Researcher: A glutamate sits on a strand of our target, the Myxococcota chemotaxis protein CheW, with hydrophobic side chains nearby.

The target is MTGKVQKRATLVPSAPPKGRALKPSRANEISEFLAFGLGGEAFALPLNTVREILKVQPITEVPRARPYVLGILSVRGRITTVIDLRRRLRMADATSTKQSRILLVSSGDEIIGMLVDEVYQVYRLHEDEMEMAAVVAGDLSEYVFGIGRPGGGADGERETDDILILLDPEPLLKR

The starting minibinder is MSEDEEVLEFLERQIRKRTRKAQRYARAGDDENAEVIIRILGLLFAVYEKRYRRYLRHLAEEARQ

Folding the sequences together gives this model.
């Protein structure tokens, strides 16, 4: 899905590319994010951290797991922990629907499932379409890079939510 | 209109939209969802302040020239 670049590019370092050691950032780099719904707001994860999108299926509960852990799934023979992202972010509970999905998300060597309300689309964000936030412990910003301002020009959308809350998978996957 | 002004106007619209949403939740007695929106407003205020300070610095630089 191709995103739209706004009228001026900003020459700033971007998030490092996936893979090996970090390299110097290139000017005007575009980052791709998978958008999804959670609690009536749009959130997004870096696309390169999302391995699969699964329909909700029966989950095996794990005794004495943390409150945000739903349990485990076997995905092609690999045992994967699934968390309720609403609970991880301290959002209000909700019942799964047919639109609910489990995102398989990786950071480093870890892969974890995250239950979300629904999956939207991939957005391509230029650095000048992102507003980075300072991290405050115990606050939502602990899990957030910042917000995305997708370029306008989505004809046919009337009262769309214009921000994406950009999640950092690393603190989310941390116990 | 400058880039900073465009971004600040966008953020102001988003803040107003969520302020109304939080008020609707609160009036309906849904304090849990209202608090979620208030936490998101905190993020938006922080981003707004950062951009606003940048805007003020640009204005000060222009005034020196």
């Amino acid at each position: 899905m191709t995103g739209k670049v706004q009228k001026r590019a900003t020459l700033v370092p971007s998030a490092p590319p996936k893979g090996r050691a970090l390299k110097p950032s290139r000017a005007n780099e575009i980052s791709e994010f998978l958008a999804f719904g959670l609690g009536g707001e749009a959130f997004a994860l870096p696309l390169n951290t999302v391995r699969e999108i699964l329909k909700v299926q029966p989950i095996t509960e794990v005794p004495r797991a943390r409150p945000y852990v739903l349990g485990i799934l076997s995905v092609r023979g690999r045992i994967t922990t699934v968390i309720d992202l609403r609970r991880r972010l301290r959002m209000a509970d909700a019942t799964s629907t047919k639109q609910s999905r489990i995102l398989l998300v990786s950071s480093g060597d870890e892969i974890i499932g995250m239950l979300v309300d629904e999956v939207y689309q991939v957005y391509r964000l230029h650095e000048d379409e992102m507003e980075m936030a300072a991290v405050v412990a115990g606050d939502l910003s602990e899990y957030v890079f910042g917000i995305g301002r997708p370029g306008g020009g989505a004809d046919g959308e009337r009262e769309t939510d214009d921000i994406l809350i950009l999640l950092d998978p690393e603190p989310l996957l941390k116990r | 209109m400058s880039e900073d002004e465009e971004v600040l106007e966008f953020l102001e619209r988003q803040i107003r939209k969520r302020t109304r949403k939080a008020q609707r939740y609160a009036r309906a007695g849904d304090d849990e969802n209202a608090e979620v929106i208030i936490r998101i407003l905190g993020l938006l205020f922080a981003v707004y302040e950062k951009r606003y300070r940048r805007y003020l610095r640009h204005l000060a630089e222009e005034a020196r020239q």

How do they meet?

Modeller: Two binder helices lie across the site around that residue, the target's Glu41. Every structure and outcome here is a computed prediction, with nothing measured experimentally.

Researcher: What about histidine in place of the binder's Phe10 and tyrosine in place of Ile40?

Modeller: That candidate is expected to be a much weaker binder. His10 gains hydrogen bonds but leaves the target's Asp162 and Ile163. Tyr40 touches more target residues, yet binder Lys21 loses its salt bridge to CheW's Glu41, perhaps displaced by the ring.

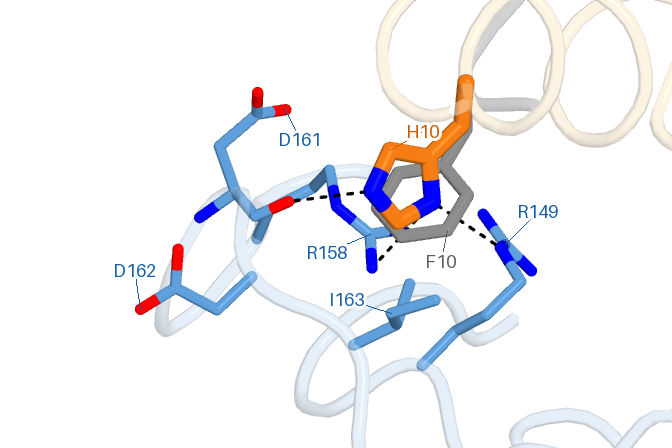
Histidine in place of Phe10 near CheW's Arg149 and Asp161, with old side chain gray, new orange and target residues blue. Only one of the repeated predictions is pictured each time, with dashes for its possible hydrogen bonds; the text goes by what most predictions agree on, which may be fewer bonds.

Researcher: Methionine in place of Val36 and isoleucine in place of Val47, both on helix two?

Modeller: The pair is computed to be favorable and becomes the working design. Met36 keeps the target's Met91 and also reaches Leu140, while Ile47 retains its Glu131, Ala133 and Ile147 contacts. Longer hydrophobic chains may fill the space better, though neither mutation can be credited alone.

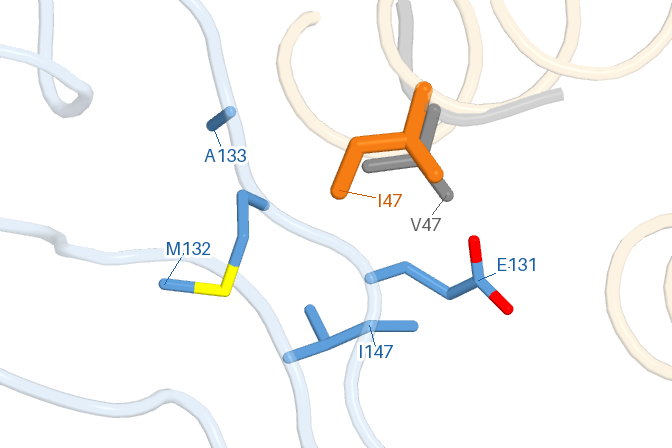
Isoleucine in place of Val47, beside CheW's Glu131, Ala133 and Ile147.

Researcher: Tryptophan in place of Arg18 and phenylalanine in place of Met36?

Modeller: This is inferior by the score. Phe36 adds contact with the target's Phe43, but Trp18 forfeits salt bridges to its Glu41 and Asp162. Extra packing apparently cannot replace that charge pairing.

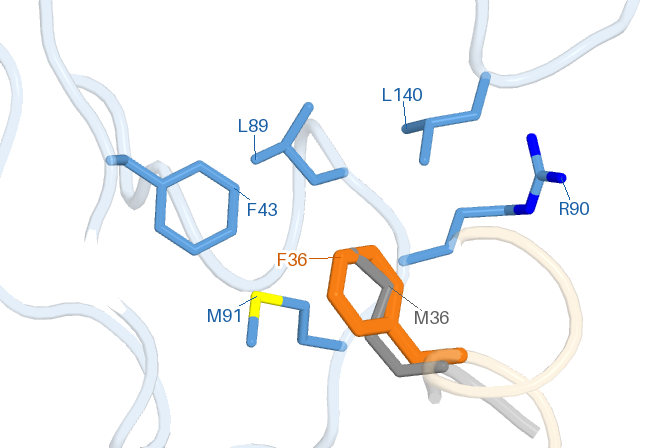
Phenylalanine in place of Met36, near CheW's Phe43, Met91 and Leu140.

Researcher: Tyrosine in place of both Val7 and Phe10, on helix one?

Modeller: A much weaker binder is expected. Tyr7 adds contact with CheW's Arg149, and Tyr10 hydrogen-bonds to the target backbone at Asp161 and Ile163. These gains don't explain the decline, although two neighboring rings might crowd each other.

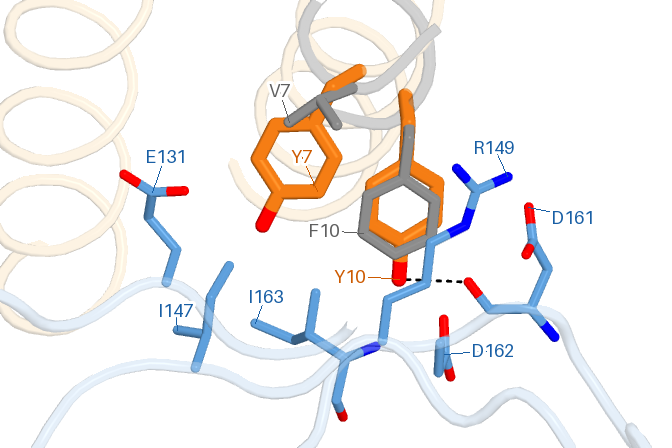
Tyrosine in place of Val7 and Phe10, near CheW's Glu131, Arg149 and Ile163.

Researcher: Glutamine in place of Met36 and alanine in place of Leu43?

Modeller: Together they are computed to be strongly unfavorable. Gln36 hydrogen-bonds to the backbone of the target's Gly39 but leaves its Leu140, and Ala43 no longer reaches its Val144. Both probably leave hydrophobic surface uncovered.

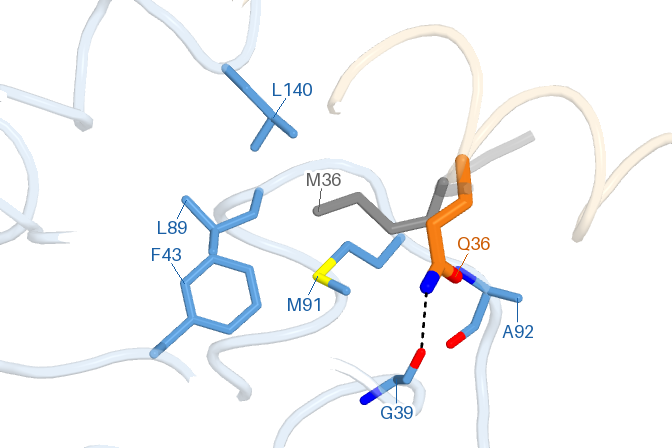
Glutamine in place of Met36, near CheW's Gly39, Met91 and Leu140.

Researcher: Asparagine in place of Arg18 and methionine in place of Leu44?

Modeller: By the score, that is far inferior. Short, neutral Asn18 loses both salt bridges and only grazes the target's Glu41. Met44 gives up leucine's packing against CheW's Ile147 and scarcely meets Ile163, so charge pairing and packing suffer together.

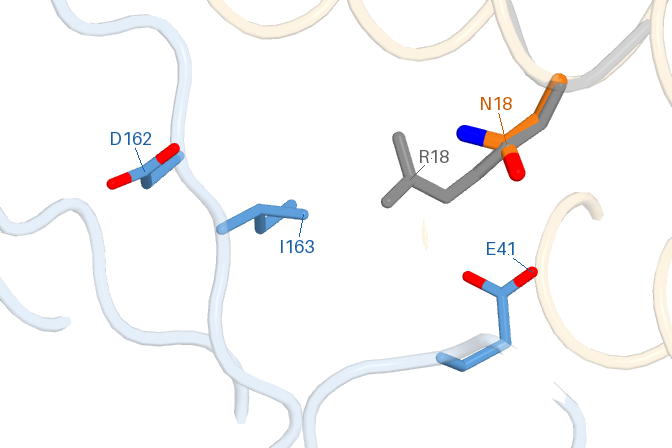
Asparagine in place of Arg18, near CheW's Glu41, Asp162 and Ile163.

Researcher: Leucine in place of Lys21 and phenylalanine in place of Ile40?

Modeller: This candidate is expected to bind far more weakly. Leu21 loses lysine's bonds to the target's Gly40 backbone and Glu41. Phe40 adds contact with CheW's Leu140, but binder Lys17 and Arg18 separate from its Asp162. Both rings tried at position 40 accompany broken salt bridges, suggesting too much bulk.

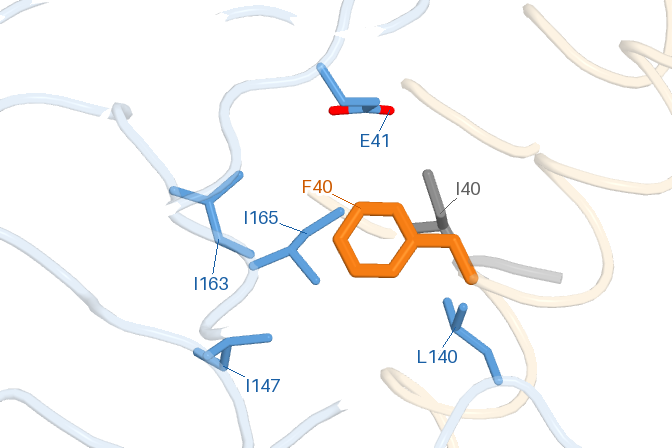
Phenylalanine in place of Ile40, among CheW's Glu41, Leu140 and Ile165.

Researcher: Tyrosine in place of Phe10, with methionine in place of Glu32?

Modeller: The score is essentially unchanged, so the working design stays. Tyr10 keeps the ring against the target's Arg149 and Ile163, and Met32 still rests on its Ala92. That points to Tyr7, or the combination, as the trouble with the earlier tyrosine pair.

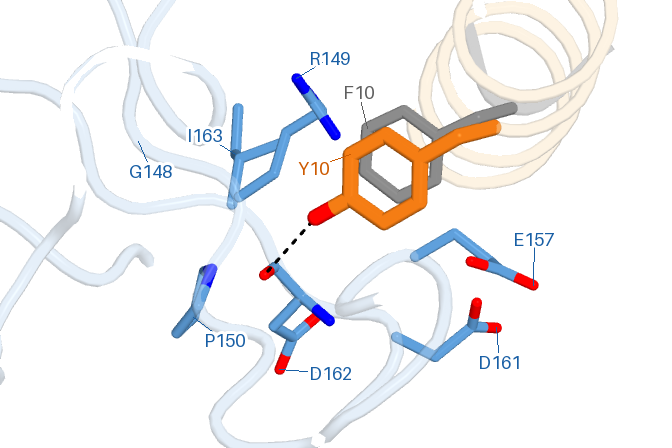
Tyrosine in place of Phe10, near CheW's Arg149, Asp162 and Ile163.

Researcher: Alanine in place of Ile37 and valine in place of Lys50?

Modeller: These mutations are computed to be unfavorable, and the binder shifts. Ala37 loses isoleucine's packing on the target's Glu41. Lys50 only brushed CheW's Met132, so shortening position 37 seems the likelier cause.

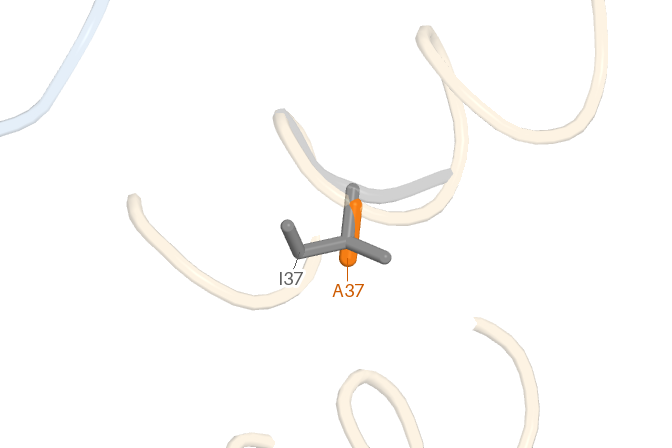
Alanine in place of Ile37, with the old binder overlaid on the new pose and no target residue close enough to draw.

Researcher: Asparagine in place of Gln14 and lysine in place of Arg18?

Modeller: The pair is computed to be about neutral and is not kept. Asn14 still hydrogen-bonds to the backbone of CheW's Asp161. Lys18 loses the bridge to the target's Asp162 but keeps Glu41 and Ile163, so a long, positive side chain may be enough.

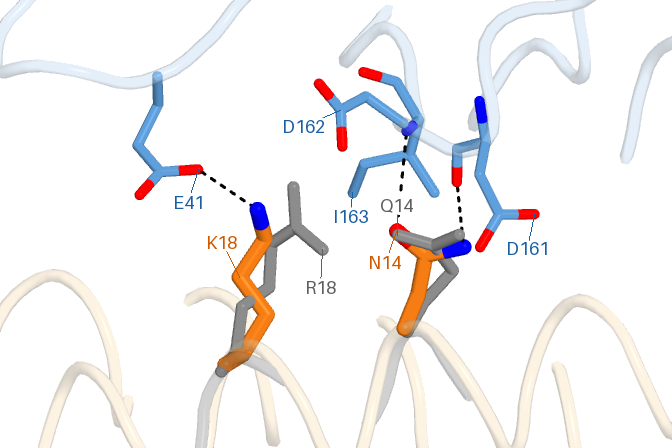
Asparagine in place of Gln14 and lysine in place of Arg18, near CheW's Glu41, Asp161 and Ile163.

Researcher: Glutamate in place of Arg18 and arginine in place of Ile37?

Modeller: That is far inferior by the score, and the binder's position is too uncertain to read contacts. Glu18 would plausibly repel the target's Glu41 and Asp162, which arginine paired with, while Arg37 replaces a hydrophobic contact with a charge.

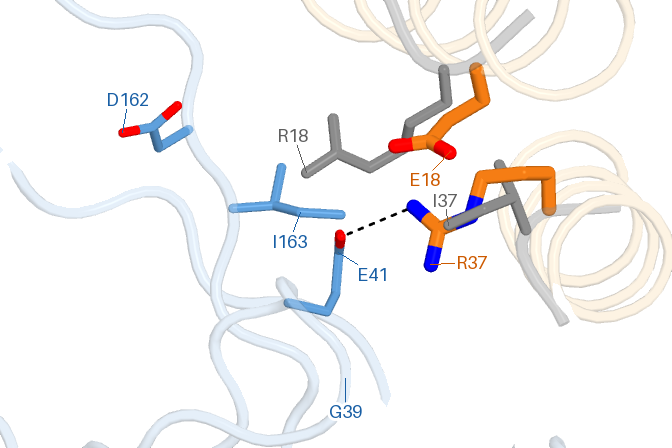
Glutamate in place of Arg18 and arginine in place of Ile37, near CheW's Glu41 and Asp162.

Researcher: Arginine in place of Lys17 and glutamate in place of Ala60?

Modeller: This is expected to be a stronger binder, and it becomes the working design. Lys17 paired only with the target's Asp162. Arginine's broad charged tip also bridges to Asp161 and hydrogen-bonds to its backbone. Position 60 has no lasting target contact either way, so Arg17 is the likelier contributor.

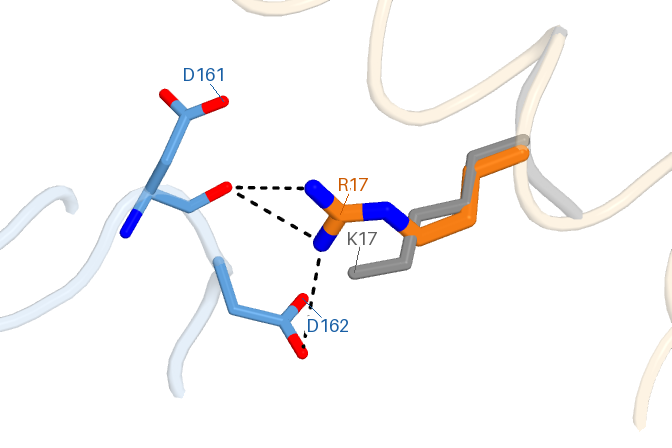
Arginine in place of Lys17, beside CheW's Asp161 and Asp162.

Researcher: Arginine in place of Val7 and tyrosine in place of Gln14?

Modeller: The computed effect is strongly unfavorable. Arg7 leaves the target's Arg149 for its Asp128 and Glu131, and Tyr14 loses the backbone hydrogen bond to its Asp161. The binder moves, and its Arg13 and Arg18 lose salt bridges to CheW's aspartate loop, which may outweigh the new contacts.

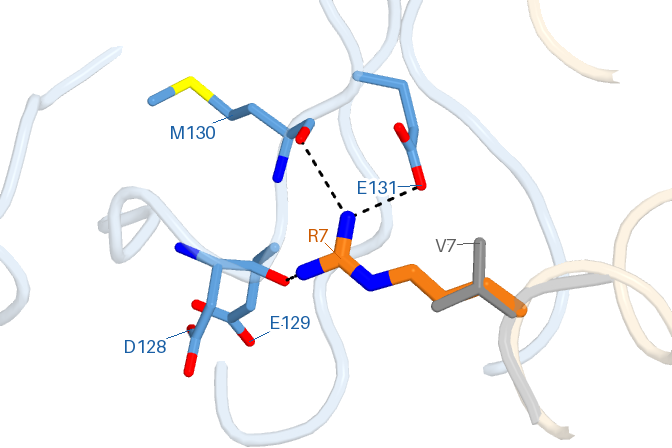
Arginine in place of Val7 near CheW's Asp128 and Glu131, with the old binder overlaid on the new pose.

Researcher: Alanine in place of Val7 and asparagine in place of Gln14?

Modeller: The score is about level, so neither is adopted. Ala7 only skims the target's Arg149, while Asn14 preserves the hydrogen bond to its Asp161. Position 7 seems to tolerate shrinking better than growing.

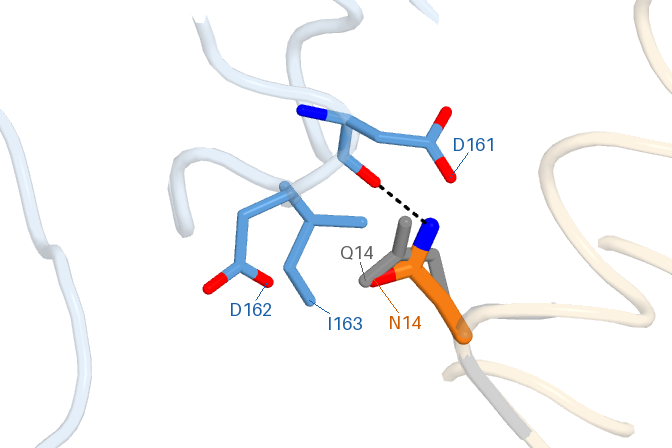
Asparagine in place of Gln14 near CheW's Asp161 and Ile163, with the old binder overlaid on the new pose.

Researcher: Histidine in place of Lys21 and aspartate in place of Arg39?

Modeller: Predicted binding is much weaker. His21 loses the target's Gly40 and Glu41, and Asp39 trades a hydrogen bond to CheW's Leu89 backbone for one to Asp139. The binder shifts, and its Leu44 comes off the target's Ile147 and Ile163, probably a costly loss.

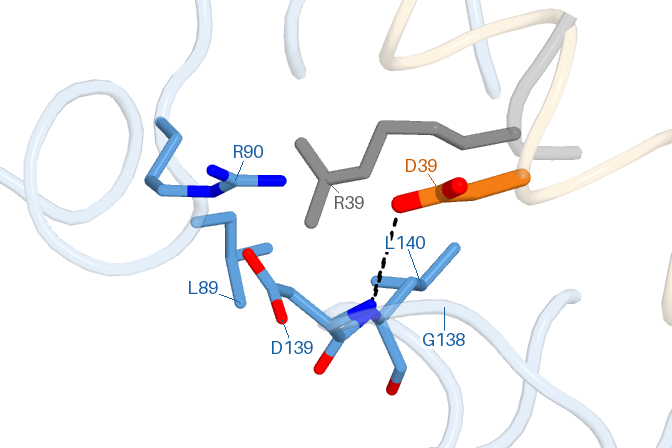
Aspartate in place of Arg39, near CheW's Leu89, Asp139 and Leu140.

Researcher: Glycine in place of Glu3 and glutamine in place of Glu32?

Modeller: They are computed to make little difference and are left out. Gly3 removes a negative charge near the target's Asp128, and Gln32 adds a hydrogen bond to its Met91 backbone. Both positions appear peripheral.

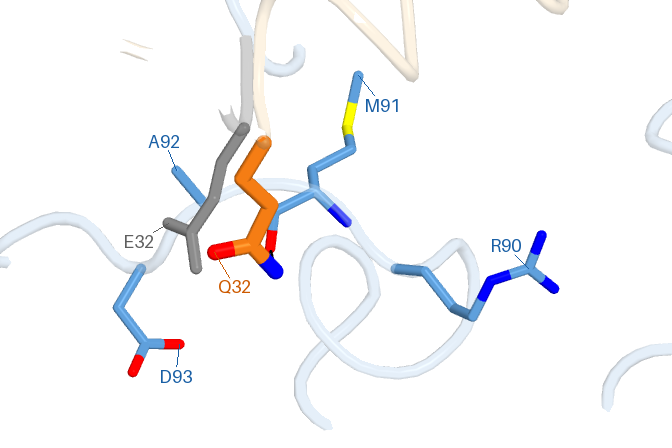
Glutamine in place of Glu32, beside CheW's Met91 and Ala92.

Researcher: Isoleucine in place of Asn33 and tryptophan in place of Arg39?

Modeller: The candidate is far inferior by the score. Ile33 loses a faint contact with the target's Ala92. Trp39 exchanges the backbone hydrogen bond for packing on CheW's Phe43, Met91, Leu140 and Val144, but the binder moves and its Met36 leaves Leu140. Both replacements for Arg39 accompany shifts, suggesting it helps seat the helix.

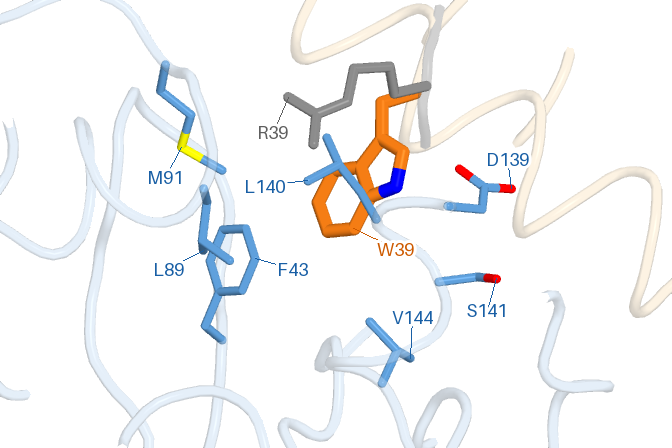
Tryptophan in place of Arg39, among CheW's Phe43, Met91, Leu140 and Val144.

Researcher: Alanine in place of Lys21 and leucine in place of Ile37?

Modeller: Binding is expected to be about the same, and the working design stands. Ala21 loses the bonds to the target's Gly40 and Glu41, which Leu37 only grazes. Lysine's bonds therefore look dispensable, and their loss alone is unlikely to explain the earlier declines.

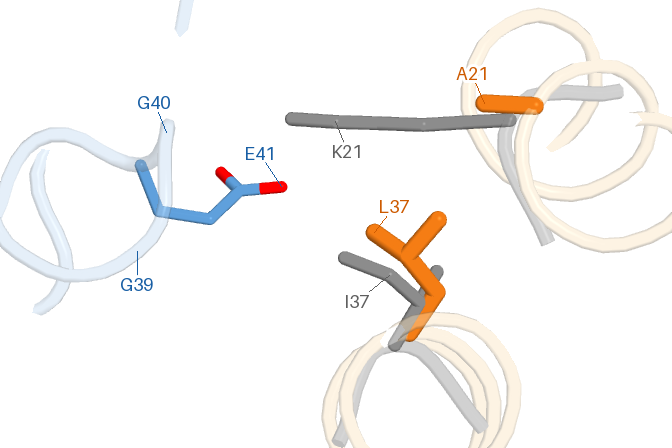
Alanine in place of Lys21 and leucine in place of Ile37, near CheW's Gly40 and Glu41.

Researcher: Lysine in place of Phe10 and asparagine in place of Lys21?

Modeller: This pair is computed to be highly unfavorable. Asn21 loses its hold on the target, as alanine did. Lys10 abandons the ring's packing on CheW's Arg149, Asp162 and Ile163 and brings a like charge toward Arg149, making it the stronger suspect.

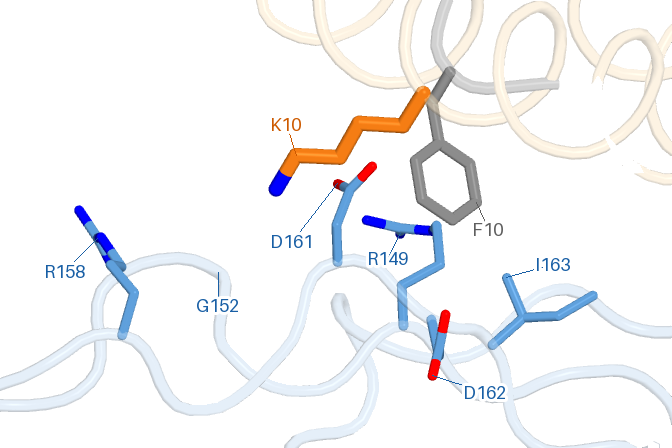
Lysine in place of Phe10, near CheW's Arg149, Asp161 and Ile163.

Researcher: Which design comes out best?

Modeller: The one carrying Arg17, Met36, Ile47 and Glu60. It is expected to be a much stronger binder than the start, with a confidently predicted interface.

Its sequence is MSEDEEVLEFLERQIRRRTRKAQRYARAGDDENAEMIIRILGLLFAIYEKRYRRYLRHLEEEARQ

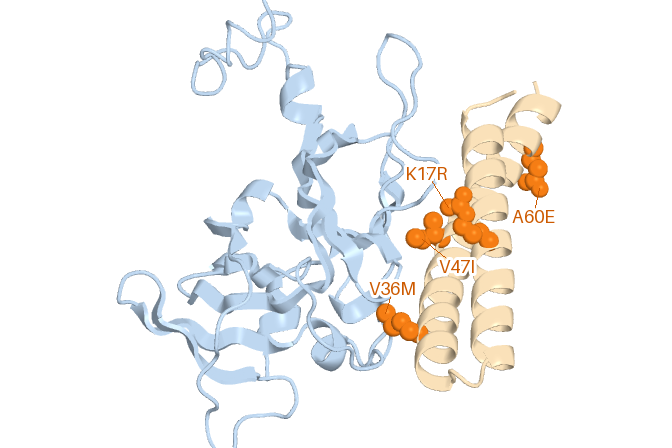
The final complex, with CheW pale blue, the binder pale orange and the changed side chains as orange spheres.

Researcher: What does this target want from a binder?

Modeller: On helix one, the predictions favor phenylalanine or tyrosine at 10 against the target's Arg149 and Ile163, and glutamine or asparagine at 14 for its Asp161 backbone. They favor arginine at 17 and arginine or lysine at 18, facing CheW's acidic Asp161, Asp162 and Glu41.

On helix two, they favor non-aromatic hydrophobic side chains: Met36 on the target's Met91 and Leu140, Ile40 on its Ile165, Leu43 on its Val144, and Leu44 and Ile47 on its Ile147. Isoleucine or leucine suits position 37, and Arg39 holds CheW's Leu89 backbone. Binder positions 3 and 32 look permissive, and 21 accepts alanine.

The predictions discourage bulk at 7, 14 and 40, losing the positive charge at 18, replacing Arg39, and trimming the hydrophobic face. Since the mutations came in pairs, these individual preferences remain inferences.